Tuning an antibody Fv against a bacterial toxin

The target is the cytotoxic translational repressor of a bacterial toxin-antitoxin stability system.

Target sequence: MYVVRLTRQAEKQKEKLPEKVKGALLFLLHEISRSGPVRGDWTNYGKLAPKRHHCHIKKGKPTYIAVWQEMGGEVRLVEITYVGTHEKAPY

Starting Fv, with heavy (HC) and light (LC) chains each numbered sequentially: VH: QVQLQQSGPRLVRPSQTLSLTCAISGDSITSSGTLWNWIRQSPSRGLEWLGYTYQRSSWSNDYAVSVKSRITVNPDTSRNQFTLQLNSVTPEDTALYYCARFQVLDSNLYWGQGTLVTVSS VL: QSALTQPASVSGSPGQSITISCTGTSSSFGLGNFVSWYQQHPDKAPKVLLYYVKKRASGVSSRFSGSKSGNTASLTISGLQAEDQADYHCSSLDSSLRWVFGGGTKLTVL

Modelled complex:
């Protein structure tokens, strides 16, 4: 089981999301927590770096995406570093 | 219109397994973003979520900590239904049991009719 | 005990407004957006009134409204009517991504 947290910036981004997009994010967090950071069955999932991942959480106009990072150390920790529109994605 | 129809025995003896079935009409058990839940209600504990199953690529489950060692929720895609199995029951498991559909994207929760299960010698 | 705390009972007269509280912790409320309220009449299954804190389910009267401030969610019923006499439950998705319920509130309309 992984510990999943949002960065302070990602928390603010989450609060601005439409409610249905928050629902989709919830499932992503749950699956990462239970089964780890590789989410290949999520739309447009890919690695941005060896321990940095992204996917689409809701397709549409706009499309919403999430970016997350595996953190080193003794704890299996994953941080959500971005959640928001594809247009403003940090990649 | 989604409908949930529950079935199963209403009396179970202590130490046995409680088994209930929830048949789904108007939706598919494989419906994306849908949680298939079991919830129970008793005078002493009120409403208590027990667990759910859902499918994305494969079937996944999550269960309440209080029953995790004794519970299984199983999908049956061929019959469009899901089941609750609760092992090693005691009189404290006497409750009104509900199945419920929760769709994450539209946040609809739809409840079955309820089944009162009594655990008694 | 319940992860969410509700008063055991509340009462009001026809035409009045009443508010039912649902108090938890940041852990009990998790992401804070999956707060739901259910109405349950005797011998009936719970019926969803509100979800996403304040959004009304289809067919639910505008007399029902919801809010959340900090670790307290609230259901307000305005223009109280005899048929509002029922049990009311709150629920949330907690920080472990599991559903939790309040202990329930019996509303009596006097």
């Amino acid at each position: 089981m992984y510990v999943v947290r949002l960065t302070r910036q990602a928390e603010k981004q989450k609060e601005k999301l439409p409610e249905k997009v928050k629902g989709a994010l919830l499932f992503l967090l749950h699956e990462i927590s239970r089964s780890g950071p590789v989410r290949g069955d999520w739309t447009n999932y890919g690695k941005l770096a060896p321990k940095r991942h992204h996917c689409h959480i809701k397709k549409g106009k706009p499309t919403y995406i999430a970016v997350w990072q595996e953190m080193g150390g003794e704890v299996r920790l994953v941080e959500i570093t971005y959640v928001g529109t594809h247009e403003k994605a940090p990649y | 219109q989604v409908q949930l129809q529950q079935s199963g025995p209403r009396l179970v003896r202590p130490s046995q397994t409680l088994s209930l079935t929830c048949a789904i009409s108007g939706d598919s058990i494989t419906s994306s973003g849908t949680l298939w839940n079991w919830i129970r209600q008793s005078p002493s504990r009120g409403l208590e979520w027990l667990g759910y199953t859902y499918q994305r690529s494969s079937w996944s489950n999550d269960y309440a900590v209080s029953v995790k060692s004794r519970i299984t929720v199983n999908p049956d895609t061929s019959r469009n239904q899901f089941t609750l199995q609760l092992n090693s029951v005691t009189p404290e498991d006497t409750a009104l049991y509900y199945c419920a559909r929760f769709q994450v994207l539209d946040s609809n929760l739809y409840w079955g009719q309820g089944t009162l299960v009594t655990v008694s010698s | 005990q319940s992860a969410l705390t509700q008063p055991a009972s509340v009462s009001g007269s026809p035409g009045q407004s009443i508010t039912i509280s649902c108090t938890g912790t940041s852990s009990s409320f998790g992401l804070g957006n999956f707060v739901s309220w259910y109405q349950q009449h005797p011998d009936k299954a719970p019926k969803v009134l509100l979800y996403y804190v304040k959004k009304r389910a289809s067919g639910v009267s505008s007399r029902f409204s919801g809010s959340k401030s900090g670790n307290t969610a609230s259901l307000t019923i305005s223009g109280l009517q005899a048929e509002d006499q029922a049990d009311y439950h709150c629920s949330s998705l907690d920080s472990s991504l599991r559903w939790v319920f309040g202990g329930g509130t019996k509303l009596t309309v006097l």

All structures and binding effects here are computed predictions, and experiments could show something different.

Is HC R56K, in CDR-H2, harmful or helpful to the complex with the target?

Result: Harmful, by prediction. Both side chains are positive, and neither design can be placed reliably on the target, so contacts cannot explain the drop. The starting design remains the running best.

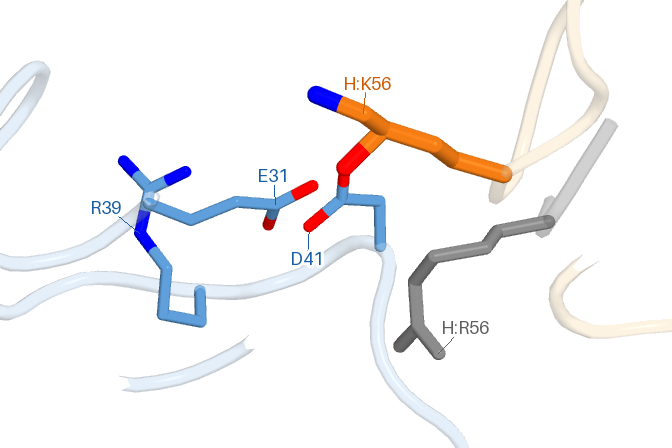
HC R56K near target E31, R39 and D41, with the old binder laid onto the new pose (old side chain gray, new one orange, target residues blue). Each close-up shows one of several predicted models, with close polar atoms joined by dashes; the description keeps to bonds found in a majority of the models.

True or false: compared with the running best, HC G33Y changes binding very little.

Result: False; predicted binding improves. The complex now has a credible pose, with this CDR-H1 tyrosine against target F27 and W42. Glycine has no side chain to offer those aromatics, so the ring probably supplies an anchor. The change is kept.

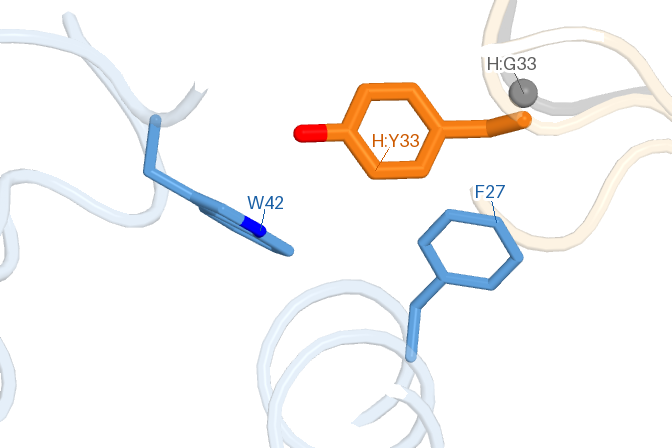
HC G33Y beside target F27 and W42.

Should I prioritize HC V104S when choosing which binders to make?

Result: Yes; predicted binding rises. In CDR-H3, valine simply rests on target G23. Serine hydrogen-bonds to that glycine's backbone and touches target F27, suggesting that a small polar group suits this stretch of helix. Elsewhere, HC Y33 trades target W42 for A24, and HC D106 loses its salt bridge to target K20. The serine is carried forward.

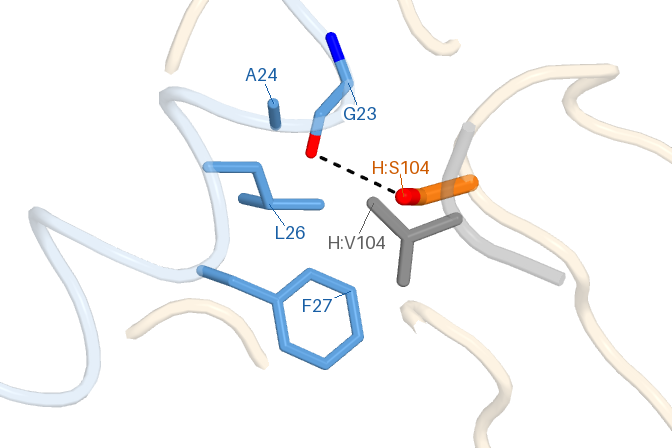
HC V104S with target G23, A24, L26 and F27.

How does HC R56A/LC Y52K alter the interaction with the target?

Result: The predicted interaction is greatly diminished. In the running best, HC R56 has a salt bridge to target E31 and lies against W42, while LC Y52 in CDR-L2 touches target E19. The variant has no dependable pose, and the effects of its changes cannot be separated. Neither is kept.

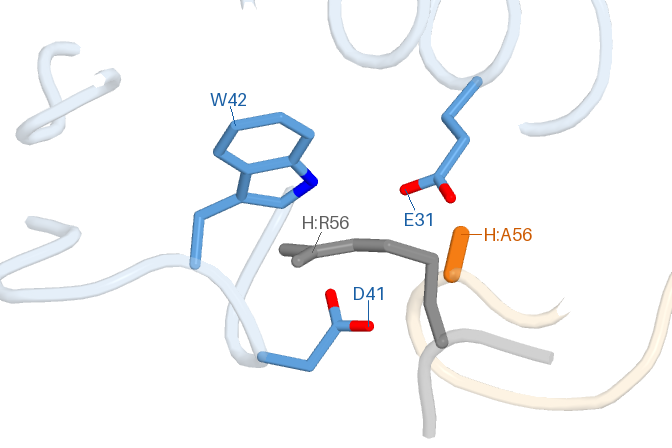
HC R56A, laid onto the earlier design's pose, near target E31, D41 and W42.

What impact does HC S57H have on binding strength?

Result: Predicted strength is about the same. The CDR-H2 serine hydrogen-bonds to target D41, whereas histidine only leans against it. That bond may contribute little, or the ring may make up for it. The running best keeps serine.

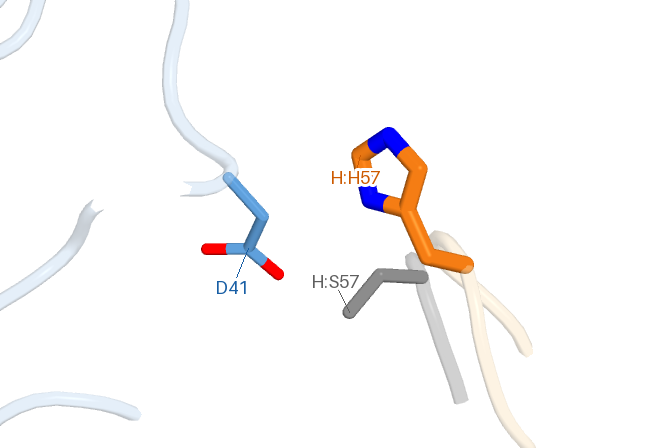
HC S57H next to target D41.

Is binding enhanced by the HC R56L variant?

Result: No, modelled binding is sharply diminished. Leucine keeps the contact with target W42 and reaches F27, but arginine's salt bridge to target E31 is gone and the binder settles in a different position. Nonpolar contact alone seems a poor substitute for pairing with that glutamate. Arginine stays.

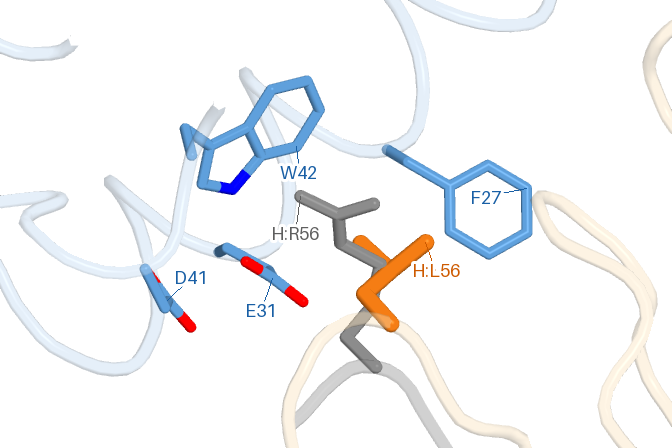
HC R56L with target F27, E31, D41 and W42.

Is LC N33D harmful or helpful to the complex?

Result: Helpful, in the prediction. This CDR-L1 asparagine hydrogen-bonds to target E19. Aspartate instead forms salt bridges with target K14 and K22, which apparently outweigh both the lost bond and the nearby negative charge of target E15. The change joins the running best.

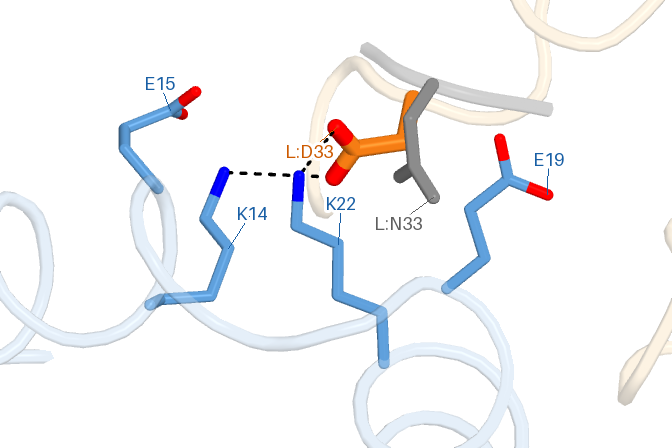
LC N33D among target K14, E15, E19 and K22.

True or false: HC Y33R makes little difference to binding.

Result: False; computed binding deteriorates. Tyrosine covers target A24 and F27, while arginine lies along F27 and W42. The hydrogen bonds from HC S104 to target G23 and from HC S57 to target D41 also disappear, although others form. A flexible, charged chain seems a poorer match for this nonpolar patch, and tyrosine stays.

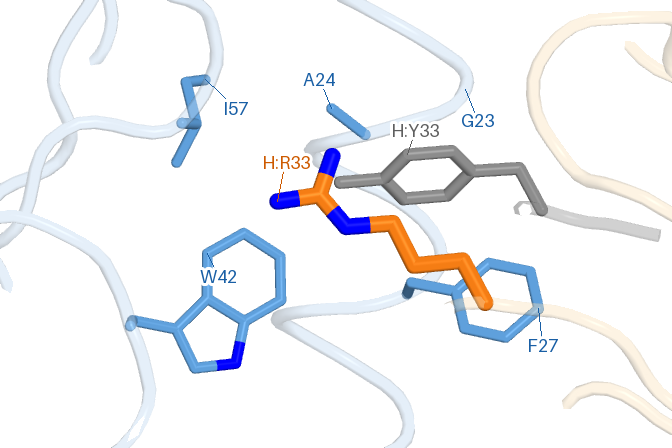
HC Y33R with target G23, A24, F27, W42 and I57.

Should I prioritize HC L35N?

Result: No; predicted binding falls steeply. The CDR-H1 leucine sits against target F27, which asparagine only grazes. The two side chains are similar in size, but a polar amide is probably a much poorer partner for a phenyl ring. Several contacts elsewhere rearrange too, and the change is dropped.

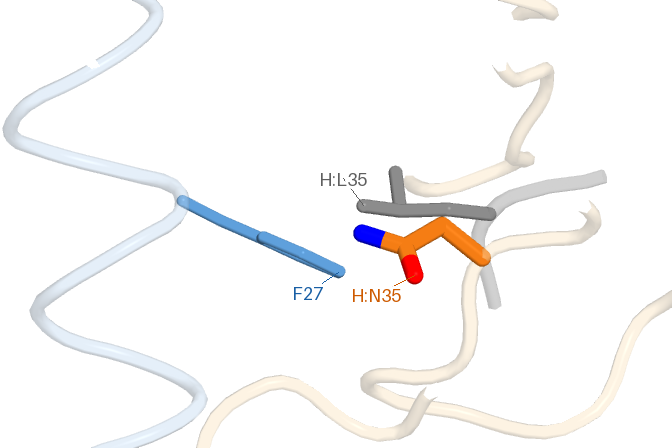
HC L35N beside target F27.

How does HC Y33F/R56N alter the interaction?

Result: The modelled interaction is diminished. Phenylalanine holds on to target A24 and F27 and adds W42. Asparagine hydrogen-bonds to target E31, but gives up the W42 contact and the salt bridges that arginine now makes with both target E31 and D41. Losing those charge pairs is a plausible cause, though neither change is tested alone. Both are set aside.

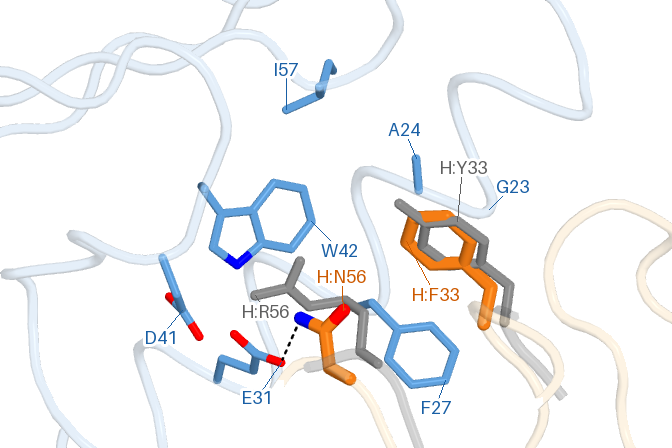
HC Y33F/R56N with target G23, A24, F27, E31, D41, W42 and I57.

What impact does HC S104V have on binding strength?

Result: Predicted strength decreases. Restoring the original valine preserves contact with target G23 and F27 but removes the hydrogen bond to the G23 backbone. This supports the idea that the hydroxyl is what makes serine useful here, and serine remains.

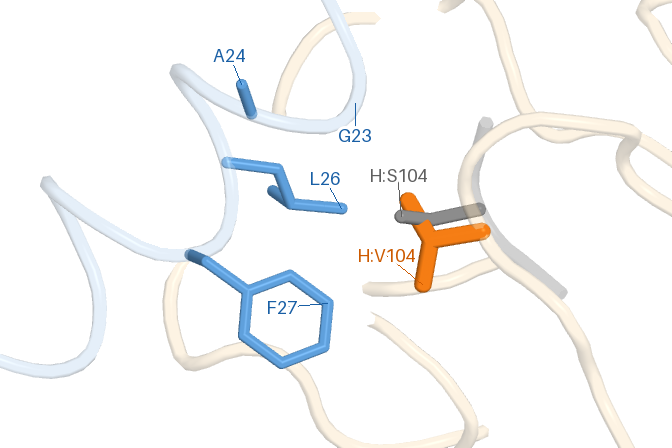
HC S104V with target G23, A24, L26 and F27.

Is binding enhanced by the HC S104R variant?

Result: No, it is predicted to be far weaker. Arginine loses serine's hold on target G23 and F27 and finds no lasting partner of its own. LC L31 also lets go of target K14 and L29. The long, charged side chain probably cannot fit where serine tucks against the helix, and it is not kept.

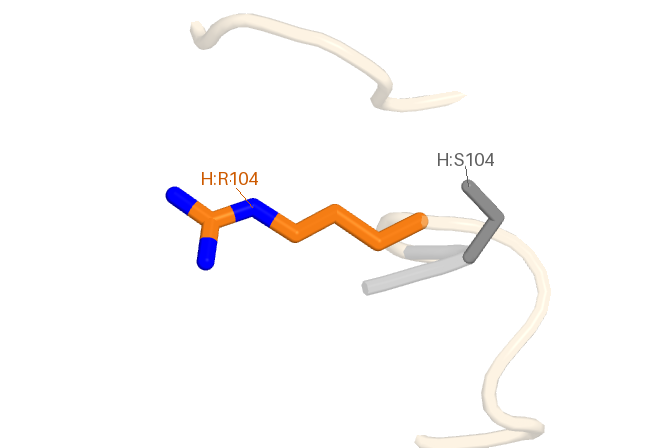
HC S104R, with the old binder laid onto the new pose and no target residue near enough to draw.

Is HC R56H/S60K harmful or helpful to the complex?

Result: Helpful, by prediction. Histidine gives up arginine's salt bridges, but hydrogen-bonds to target E31 and rests against F27 and W42. Further along CDR-H2, lysine replaces a serine with no consistent contact and takes over the bridges to target E31 and D41, despite the positive target R39 close by. The pair seems to share out arginine's jobs, with a ring for the aromatics and a charge for the acids. Neither can be credited alone, and both are carried forward.

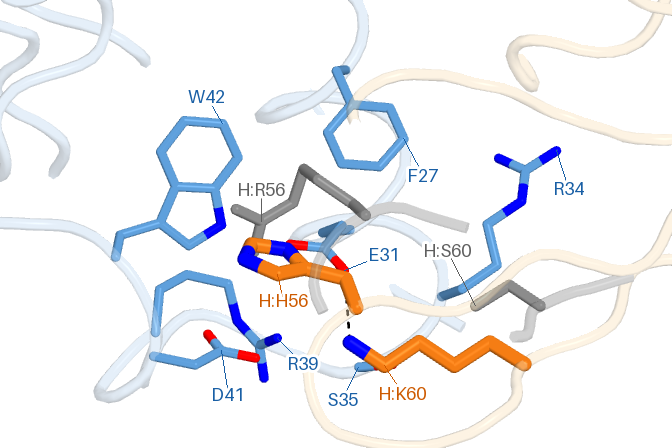
HC R56H/S60K with target F27, E31, R34, S35, R39, D41 and W42.

True or false: compared with the running best, LC K55R changes binding very little.

Result: False; predicted binding deteriorates severely. Lysine and arginine at this CDR-L2 position both form a salt bridge with target E19. LC R98 loses its contact with target M1, but the heavy chain gains others, so the contacts do not account for so large a drop. Lysine stays.

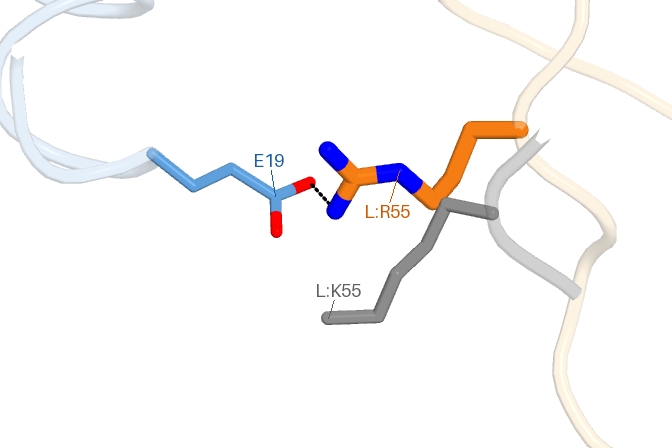
LC K55R next to target E19.

Should I prioritize HC F102L?

Result: No; expected binding falls a long way. The CDR-H3 phenylalanine presses on target L26, whereas leucine makes no stable contact, and HC L105 also comes away from target A24. Leucine is hydrophobic too, so the ring's reach and shape are likely what matter. The running best is unchanged.

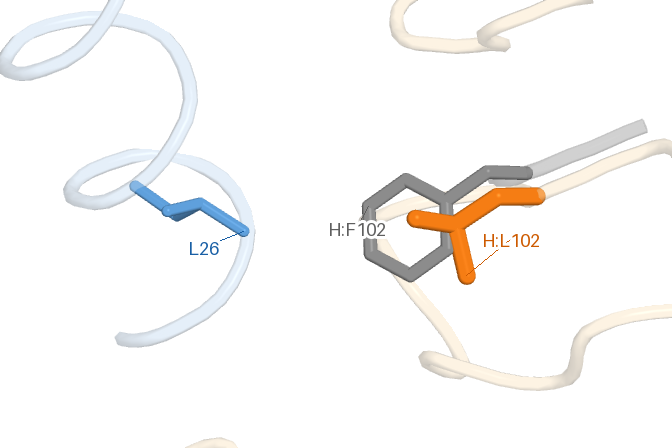
HC F102L beside target L26.

How does HC Y33M/LC L31M alter the interaction?

Result: The computed interaction is greatly diminished. HC M33 still touches target A24 and F27, but cannot make the hydrogen bond that tyrosine now offers the backbone of target I57. In CDR-L1, LC M31 contacts target L29 and makes a backbone hydrogen bond to target K14, where leucine only brushes the surface. Meanwhile, HC S104 loses its bond to target G23. The heavy-chain losses may outweigh the gains, but the blame cannot be assigned to either change, and neither is kept.

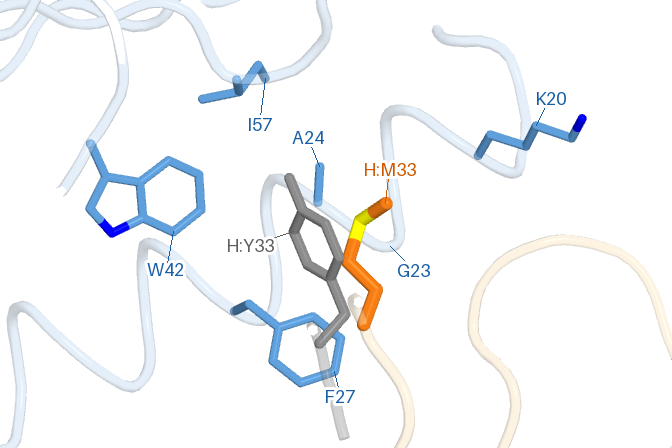
HC Y33M with target K20, G23, A24, F27, W42 and I57.

What impact does LC K54N have on binding strength?

Result: Predicted strength decreases. Neither residue at this CDR-L2 position stays in touch with the target, so the contacts offer no explanation. Lysine is retained.

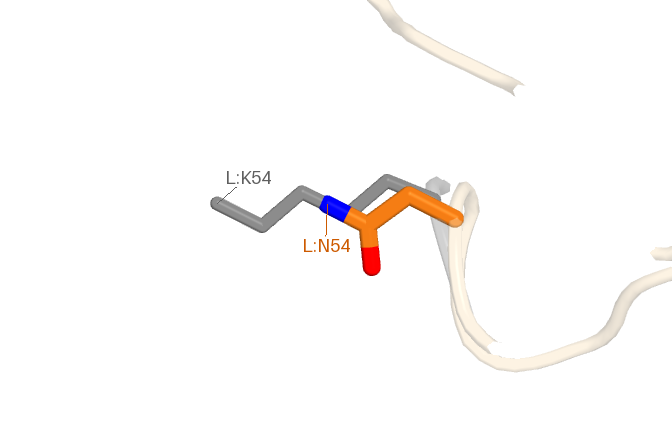
LC K54N, with no target residue near enough to draw.

The best design overall carries HC G33Y/R56H/S60K/V104S and LC N33D. It is predicted to bind far better than the starting Fv, and its interface is modelled with confidence.

Final Fv: VH: QVQLQQSGPRLVRPSQTLSLTCAISGDSITSSYTLWNWIRQSPSRGLEWLGYTYQHSSWKNDYAVSVKSRITVNPDTSRNQFTLQLNSVTPEDTALYYCARFQSLDSNLYWGQGTLVTVSS VL: QSALTQPASVSGSPGQSITISCTGTSSSFGLGDFVSWYQQHPDKAPKVLLYYVKKRASGVSSRFSGSKSGNTASLTISGLQAEDQADYHCSSLDSSLRWVFGGGTKLTVL

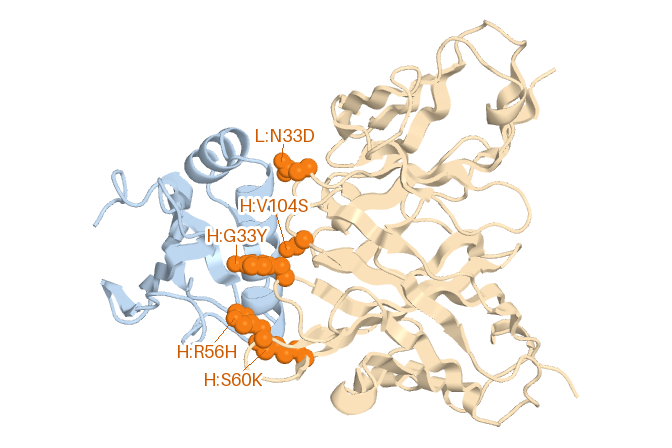
The whole final complex, with the target pale blue, the binder pale orange and the side chains that differ from the start as orange spheres.

What does this target want from a binder? The predictions favor nonpolar cover for the helix bearing target A24, L26 and F27: tyrosine at HC 33, leucine at HC 35 and phenylalanine at HC 102. Beside target G23 they favor a small hydrogen-bond donor, with serine at HC 104 doing better than valine and far better than arginine.

Around that patch, they favor matched charges. Aspartate at LC 33 meets target K14 and K22, lysine at LC 55 meets target E19, and the framework residue HC D62, never varied here, pairs with target R34. Target E31 and D41 are best served by histidine at HC 56 together with lysine at HC 60.

The predictions argue against arginine at HC 33, asparagine at HC 35, leucine at HC 102 and leaving target E31 without a polar partner. They also favor keeping the lysines at LC 54 and 55, where even a conservative swap or a change with no direct contact costs predicted binding.